# Editing an antibody Fv against mycoredoxin Mrx1

The target is mycoredoxin Mrx1, from the Terrabacteria group: MTNAALTMYTTSWCGYCFRLKTALKAQGIAYDEVDIEQDSAAADFVSSVNGGNRTVPTVKFADGSTMTNPSASEVKAKLTG

The starting Fv, numbered sequentially along each chain: VH: QVQLVQSGGGLVKPGGSLRLSCAASGFTFSDYEMSWIRQAPGKGLEWVSDISQDGSITEYADFVKGRLTISRDNVKNSMYLHMNSLRVEDTAVYYCARGSLYFSVWGQGTLVTVSA VL: EIVMTQSPGTLSLSPGETATLSCRASQMLIDGLVAWYQQRRGQAPRLLIYGASKRATDTPDRFRGSGSGTDFILTISRLEPEDFAVYYCQYSLDIPLTFGQGTKLEIK

A model of the two together, with the target as the first chain:
């Protein structure tokens, strides 16, 4: 597991965030988590990559690219490609 | 005021179709995951389906097996349940609800009756 | 699938008394994913408690959630007439999301 691989933007009430976190943990994929309700700069970033919407989960990779509502398989494919 | 208002229920024969609607107001609809939960007469609550904020991910209970389709229109602040191939056991009050982890706001419920 | 079993099925009490409602999970649960709902006759359910013990907006403080692992409790102190309703517990970690079968709290 490496914390440098990706960041997941979440909220504490997000069911799809929780399901993605569970799937990534089951595959041994490390991530840093940022709660956008507690971090206005993170909320602004999430909006900037989602057409003005605060859509979570949003995943940011080390190369700066993002995925919105990805599957664990999509995240894994990005990390291994 | 935060509100979910439902419509579209009714009586239908087995094999028939219905579309349920859920209109949201008083909150930023596109910020929330949405769900359908049903309750057969005299019975408990049963989760049916949920949908992500942007509609890109959907989940369904096994008993729907491709017969029900959840969708949302964030411009119209509305969620839908497209019901096909309905069976007598689908008879229930259907609730729309805000959330997919726990359900913080509920619609008033829409009765769907499937009867020969 | 996680089965949520509520007990008792029916609880008969008088206003002013304290109700204790139990919810047992078939497997170990993460505390933050247990919620409780109230459903009055002819109405939609209403969220009371989430995260096992946190009160939802507008939930009176006489409603208290507790428990961990497989055993969860809703306690309602100083029962008011409007509290006589059906109560459901809910687990949301894995799909299908599951509810307990309900406990009916009725006036003695």
């Amino acid at each position: 597991m490496t914390n440098a691989a990706l960041t997941m933007y979440t909220t504490s009430w997000c069911g799809y965030c929780f399901r993605l976190k569970t799937a990534l943990k089951a595959q041994g994929i490390a991530y840093d988590e940022v709660d956008i309700e507690q971090d206005s700069a993170a909320a602004d970033f999430v909006s900037s990559v989602n057409g003005g919407n605060r859509t979570v989960p949003t995943v940011k990779f080390a190369d700066g690219s993002t995925m919105t509502n990805p599957s664990a398989s999509e995240v894994k494919a990005k990390l291994t490609g | 005021q935060v509100q979910l208002v439902q419509s579209g229920g009714g009586l239908v024969k087995p094999g028939g179709s219905l579309r349920l609607s859920c209109a949201a107001s008083g909150f930023t609809f596109s910020d929330y995951e949405m769900s359908w939960i049903r309750q057969a007469p005299g019975k408990g609550l049963e989760w049916v389906s949920d949908i992500s904020q942007d509609g890109s991910i959907t989940e369904y209970a096994d008993f729907v097996k491709g017969r029900l389709t959840i969708s949302r229109d964030n411009v119209k602040n509305s969620m839908y349940l497209h019901m096909n191939s309905l069976r007598v056991e689908d008879t229930a009050v259907y609730y729309c609800a805000r959330g997919s982890l726990y359900f913080s706001v509920w619609g008033q419920g829409t009765l769907v009756t499937v009867s020969a | 699938e996680i089965v949520m079993t509520q007990s008792p099925g029916t609880l008969s009490l008088s206003p002013g008394e304290t109700a204790t409602l139990s919810c047992r999970a078939s497997q170990m649960l993460i505390d933050g994913l247990v919620a409780w709902y109230q459903q009055r006759r002819g109405q939609a359910p209403r969220l009371l408690i989430y995260g096992a013990s946190k009160r939802a907006t507008d939930t009176p403080d006489r409603f208290r959630g507790s428990g961990s692992g497989t055993d969860f409790i809703l306690t309602i102190s100083r029962l008011e007439p409007e509290d006589f309703a059906v109560y459901y517990c809910q687990y949301s970690l894995d799909i299908p999301l599951t509810f307990g079968q309900g406990t009916k709290l009725e006036i003695k």

All structures and binding outcomes here are computed predictions, not measurements.

## Heavy E33M

Does E33M help or hurt? It hurts predicted binding badly, and the starting design remains the parent. In CDR-H1, heavy Glu33 rests against target Cys14 and Tyr16 and hydrogen-bonds to the backbone of Gly15 and Tyr16. Methionine has no carboxylate to do this, and no reliable binding pose emerges.

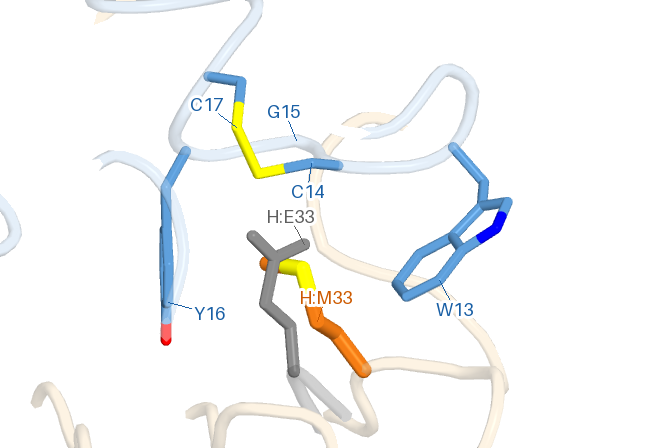
Heavy E33M near target Cys14, Gly15 and Tyr16, with the old side chain gray, the new one orange and target residues blue. Dashes in these pictures mark polar contacts in a single prediction; a bond that most other predictions lack is treated as absent in the text.

## Heavy S52M

Is S52M a better, worse or equivalent binder? Worse, by prediction, so it is dropped. Heavy Ser52 in CDR-H2 lies against target Tyr16. Methionine also reaches target Asn69, but neighboring heavy Gln53 loses its hydrogen bond to the backbone of target Arg54. The extra bulk may displace the loop.

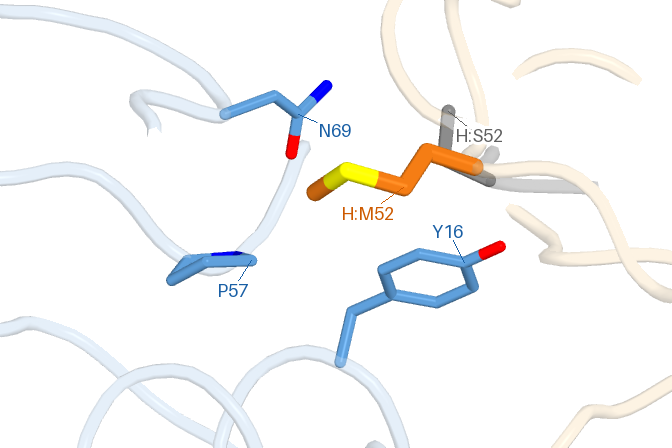
Heavy S52M with target Tyr16, Pro57 and Asn69.

## Heavy E33H

Does E33H compromise recognition of the target? Yes, predicted recognition suffers severely, and the parent stays. Again the complex cannot be placed with confidence. Histidine can form hydrogen bonds, but its ring probably cannot reproduce glutamate's negative charge and fit against the target backbone.

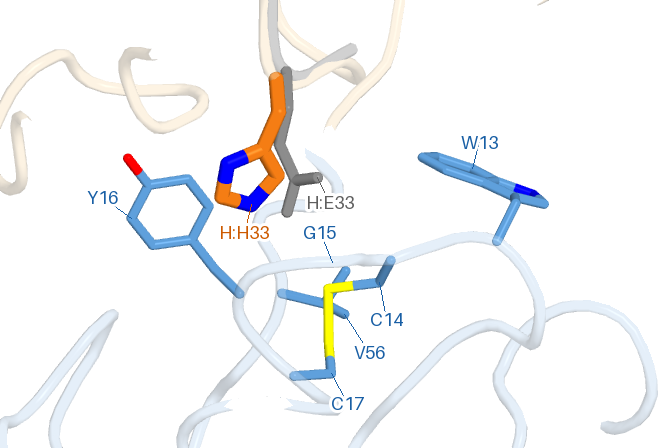
Heavy E33H laid onto the parent's pose, near target Cys14, Gly15 and Tyr16.

## Heavy I57Y

Is the effect of I57Y on predicted affinity positive, negative or null? Negative, so isoleucine stays. Heavy Ile57 in CDR-H2 touches target Tyr16 and Asn69. Tyrosine keeps those contacts and adds hydrogen bonds to the backbone of target Asn69 and Ser71, while heavy Asp54 loses its bond to Asn69. These changes do not clearly explain the decline.

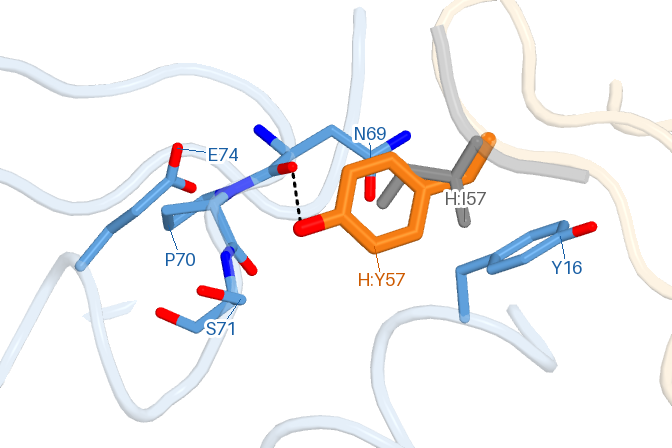
Heavy I57Y with target Tyr16, Asn69 and Ser71.

## Heavy E33L

Could E33L cost the binder some of its grip? Yes, the modelled grip loosens greatly, and the edit is discarded. Like methionine and histidine, leucine yields no dependable pose. Glutamate's carboxylate likely anchors the interface by accepting hydrogen bonds from the exposed backbone NH groups at the start of the target helix.

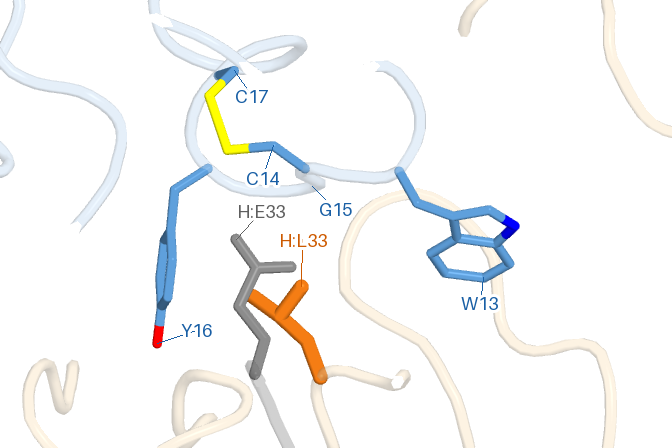
Heavy E33L near target Cys14, Gly15 and Tyr16.

## Heavy F103R

Does F103R help or hurt? It helps predicted binding, and this variant becomes the parent. Neither phenylalanine nor arginine at this CDR-H3 position touches the target consistently, so the effect is probably indirect. Heavy Leu101 gains contact with target Phe18, and light Leu93 with target Arg19. Meanwhile heavy Tyr32 leaves target Trp13, and heavy Ile57 and Ser100 lose backbone hydrogen bonds to the target.

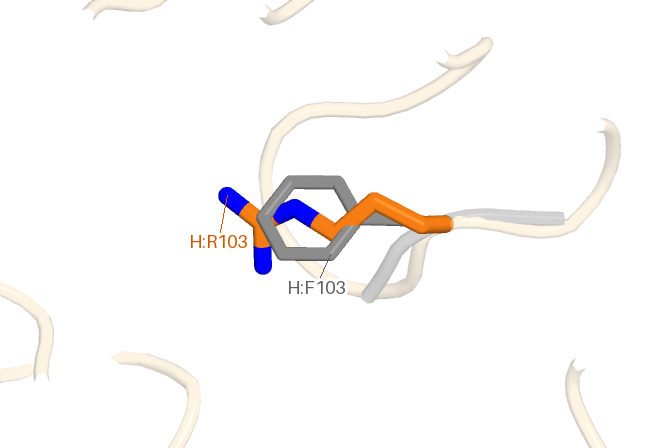
Heavy F103R, with no target residue close enough to draw.

## Heavy S100Y

Does S100Y make a better, worse or equivalent binder? A far worse one is predicted, so serine stays. Heavy Ser100 in CDR-H3 only grazes target Gly15, Tyr16 and Arg19. Tyrosine presses against all three and hydrogen-bonds to Arg19, whose salt bridge switches from heavy Asp50 to heavy Glu59. Light Ile95 also loses Arg19. The ring seems to disrupt a better arrangement.

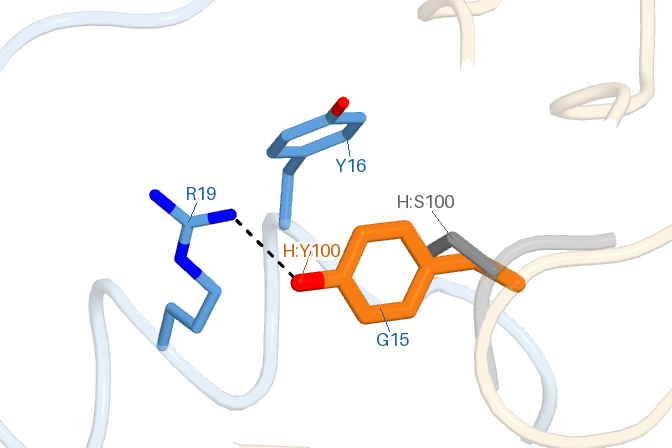
Heavy S100Y with target Gly15, Tyr16 and Arg19.

## Heavy L101Q

Does L101Q compromise recognition? Yes, modelled recognition falls sharply, and the parent is unchanged. Heavy Leu101 in CDR-H3 nestles against target Trp13, Cys14, Gly15 and Phe18. Glutamine hydrogen-bonds to the backbone of target Ser12 but gives up Cys14 and Gly15. This largely nonpolar patch appears to prefer a hydrophobic partner.

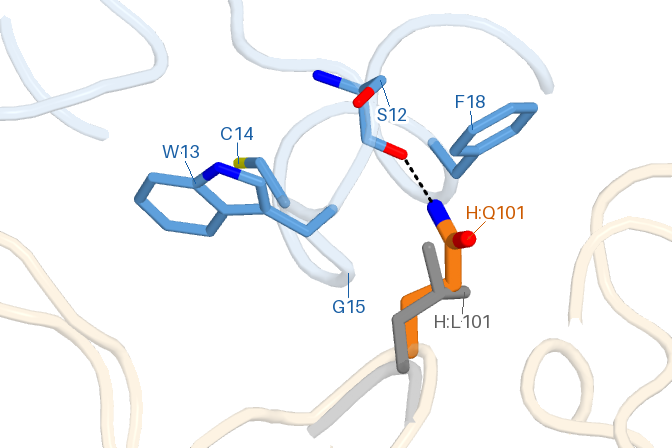
Heavy L101Q with target Ser12, Trp13, Cys14, Gly15 and Phe18.

## Heavy S52Y

Is the effect of S52Y on affinity positive, negative or null? The prediction is negative, and the edit is set aside. Beyond serine's contact with target Tyr16, tyrosine reaches Thr55 and Asn69 and bonds to the Val56 backbone. However, heavy Glu33 and Asp50 each lose a hydrogen bond to target Tyr16. As with methionine, a large side chain seems to gain contacts at its neighbors' expense.

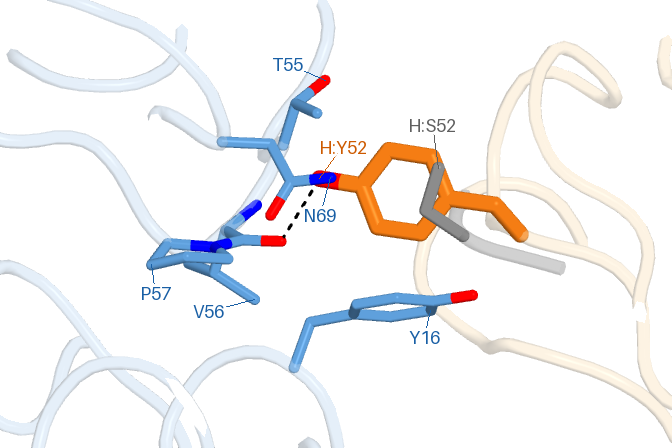
Heavy S52Y with target Tyr16, Thr55, Val56 and Asn69.

## Heavy D50P

Could D50P cost the binder some grip? Yes, the predicted grip is much weaker, so aspartate stays. Heavy Asp50 in CDR-H2 packs against and hydrogen-bonds to target Tyr16, and forms a salt bridge with target Arg19. Proline, lacking both the charge and a backbone NH, merely brushes Tyr16. Heavy Glu59 loses its packing against that ring too.

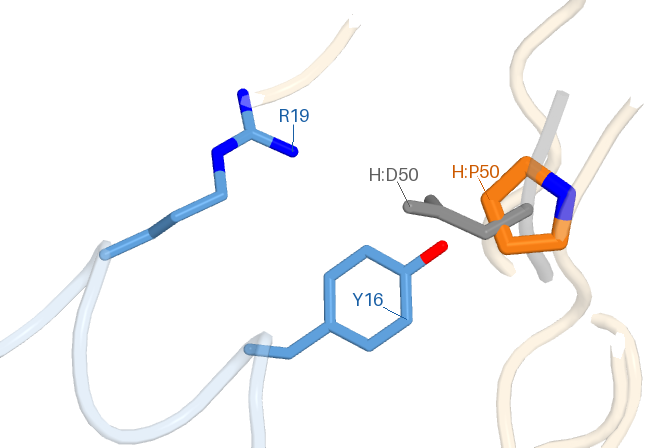
Heavy D50P with target Tyr16 and Arg19.

## Heavy S56G

Does S56G help or hurt? It hurts computed binding greatly and is not kept. Heavy Ser56 only skims target Asn69, and glycine makes no lasting contact. Yet heavy Asp50 loses a hydrogen bond to target Tyr16, heavy Gln53 loses one to target Arg54, and heavy Leu101 leaves target Trp13. Glycine's flexibility may unsettle CDR-H2.

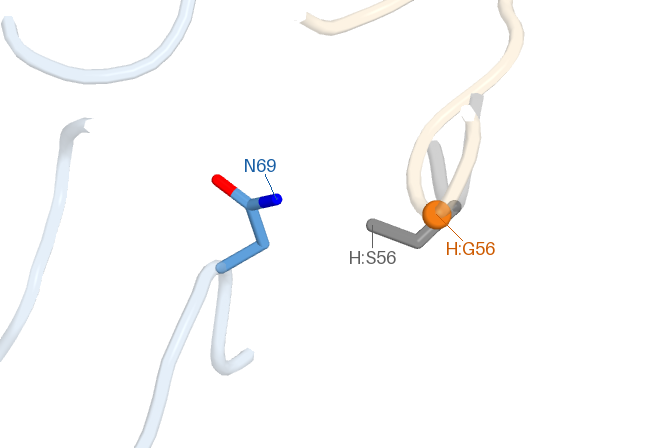
Heavy S56G with target Asn69.

## Light A56H

Is A56H a better, worse or equivalent binder? Better, by prediction, and it joins heavy F103R in the parent. Light Ala56 in CDR-L2 has no consistent target contact, whereas histidine just reaches target Trp13. Elsewhere, heavy Glu59 gains a backbone hydrogen bond to target Tyr16. Such modest changes leave the cause uncertain.

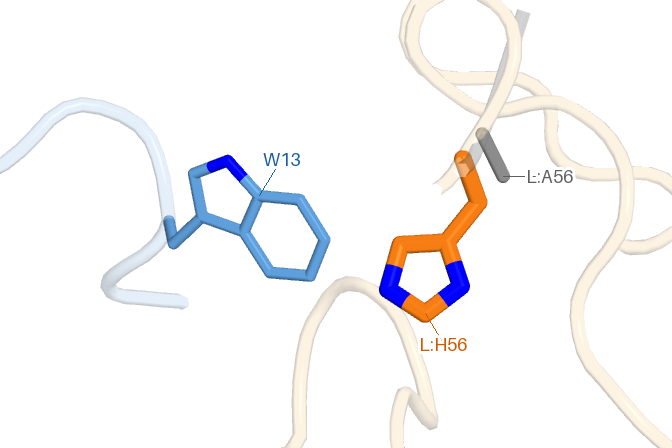
Light A56H with target Trp13.

## Heavy I57R

Does I57R compromise recognition? No, predicted recognition improves, and the edit is carried forward. Arginine keeps isoleucine's contacts with target Tyr16 and Asn69 and extends to Ser71. Heavy Ser52 replaces heavy Asp54 as Asn69's hydrogen-bond partner, while heavy Ser30 loses a bond to target Asn53. A flexible side chain may follow this polar loop better than tyrosine's rigid ring, although the two were tried in different parents.

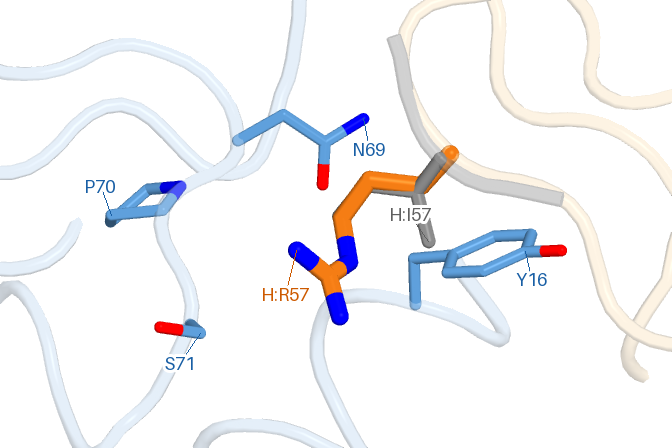
Heavy I57R with target Tyr16, Asn69 and Ser71.

## Heavy S104L

Is the effect of S104L on modelled affinity positive, negative or null? Negative, so the parent stands. Heavy Ser104 in CDR-H3 sits against target Trp13, and leucine loses that contact. Heavy Arg103 now meets Trp13, but light framework residues Leu47 and Tyr50 no longer do. A small residue may leave room for the tryptophan between the chains.

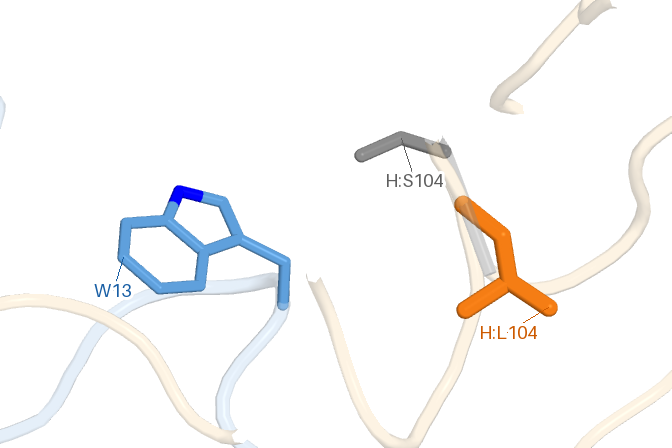
Heavy S104L with target Trp13.

## Heavy Q53Y

Could Q53Y cost the binder some grip? Yes, the predicted grip loosens considerably, and glutamine is retained. Heavy Gln53 in CDR-H2 lies against target Thr55 and hydrogen-bonds to the backbone of Arg54 and Val56. Tyrosine touches target Cys14, Thr55 and Val56 but makes neither bond. Added packing apparently cannot replace an amide matched to this loop's backbone.

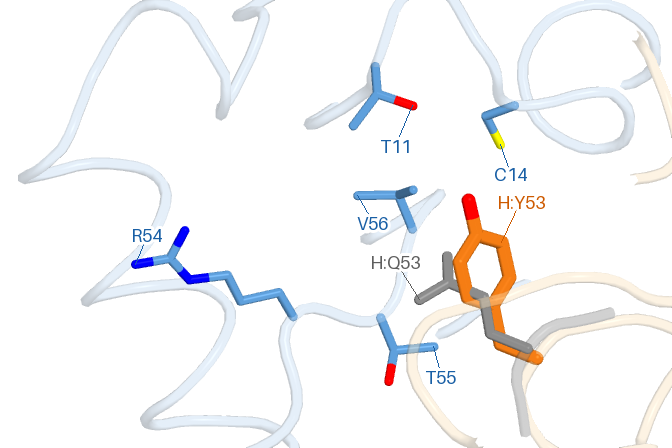
Heavy Q53Y with target Cys14, Arg54, Thr55 and Val56.

## What the predictions favor against Mrx1

The best design carries heavy F103R + light A56H + heavy I57R, and is predicted to bind far better than the start: VH: QVQLVQSGGGLVKPGGSLRLSCAASGFTFSDYEMSWIRQAPGKGLEWVSDISQDGSRTEYADFVKGRLTISRDNVKNSMYLHMNSLRVEDTAVYYCARGSLYRSVWGQGTLVTVSA VL: EIVMTQSPGTLSLSPGETATLSCRASQMLIDGLVAWYQQRRGQAPRLLIYGASKRHTDTPDRFRGSGSGTDFILTISRLEPEDFAVYYCQYSLDIPLTFGQGTKLEIK

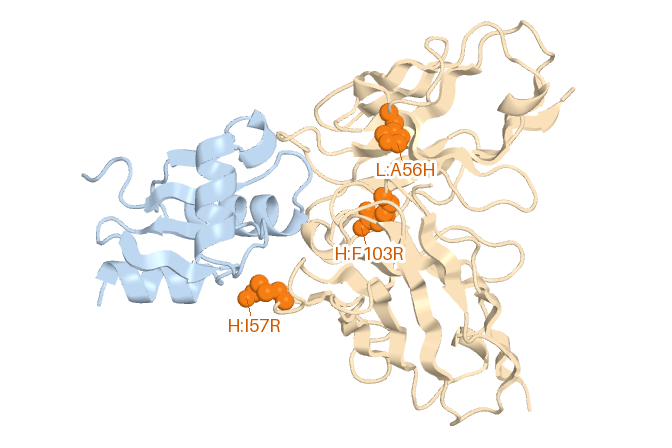
The final complex, with the target pale blue, the binder pale orange and side chains that differ from the start as orange spheres.

The predictions favor carboxylates facing the target helix: heavy Glu33 for the backbone of Gly15 and Tyr16, and heavy Asp50 for Tyr16 and Arg19. Along the target's loops, they favor the amide of heavy Gln53 against the Arg54 and Val56 backbone, and the long, flexible heavy Arg57 beside Asn69 and Ser71.

Target Trp13 and Phe18 appear to want hydrophobic company. Heavy Leu101 touches both, heavy Tyr102 and light Leu47 and Tyr50 meet Trp13, and light Leu33 and Leu93 meet Phe18. Heavy Arg103 and light His56 are favored despite little direct contact.

The predictions argue against bulk in place of the serines at heavy 52, 100 and 104, glycine at heavy 56, proline at heavy 50 and polar glutamine at heavy 101. Above all, they discourage trading the established hydrogen bonds of heavy Glu33, Asp50 and Gln53 for other contacts.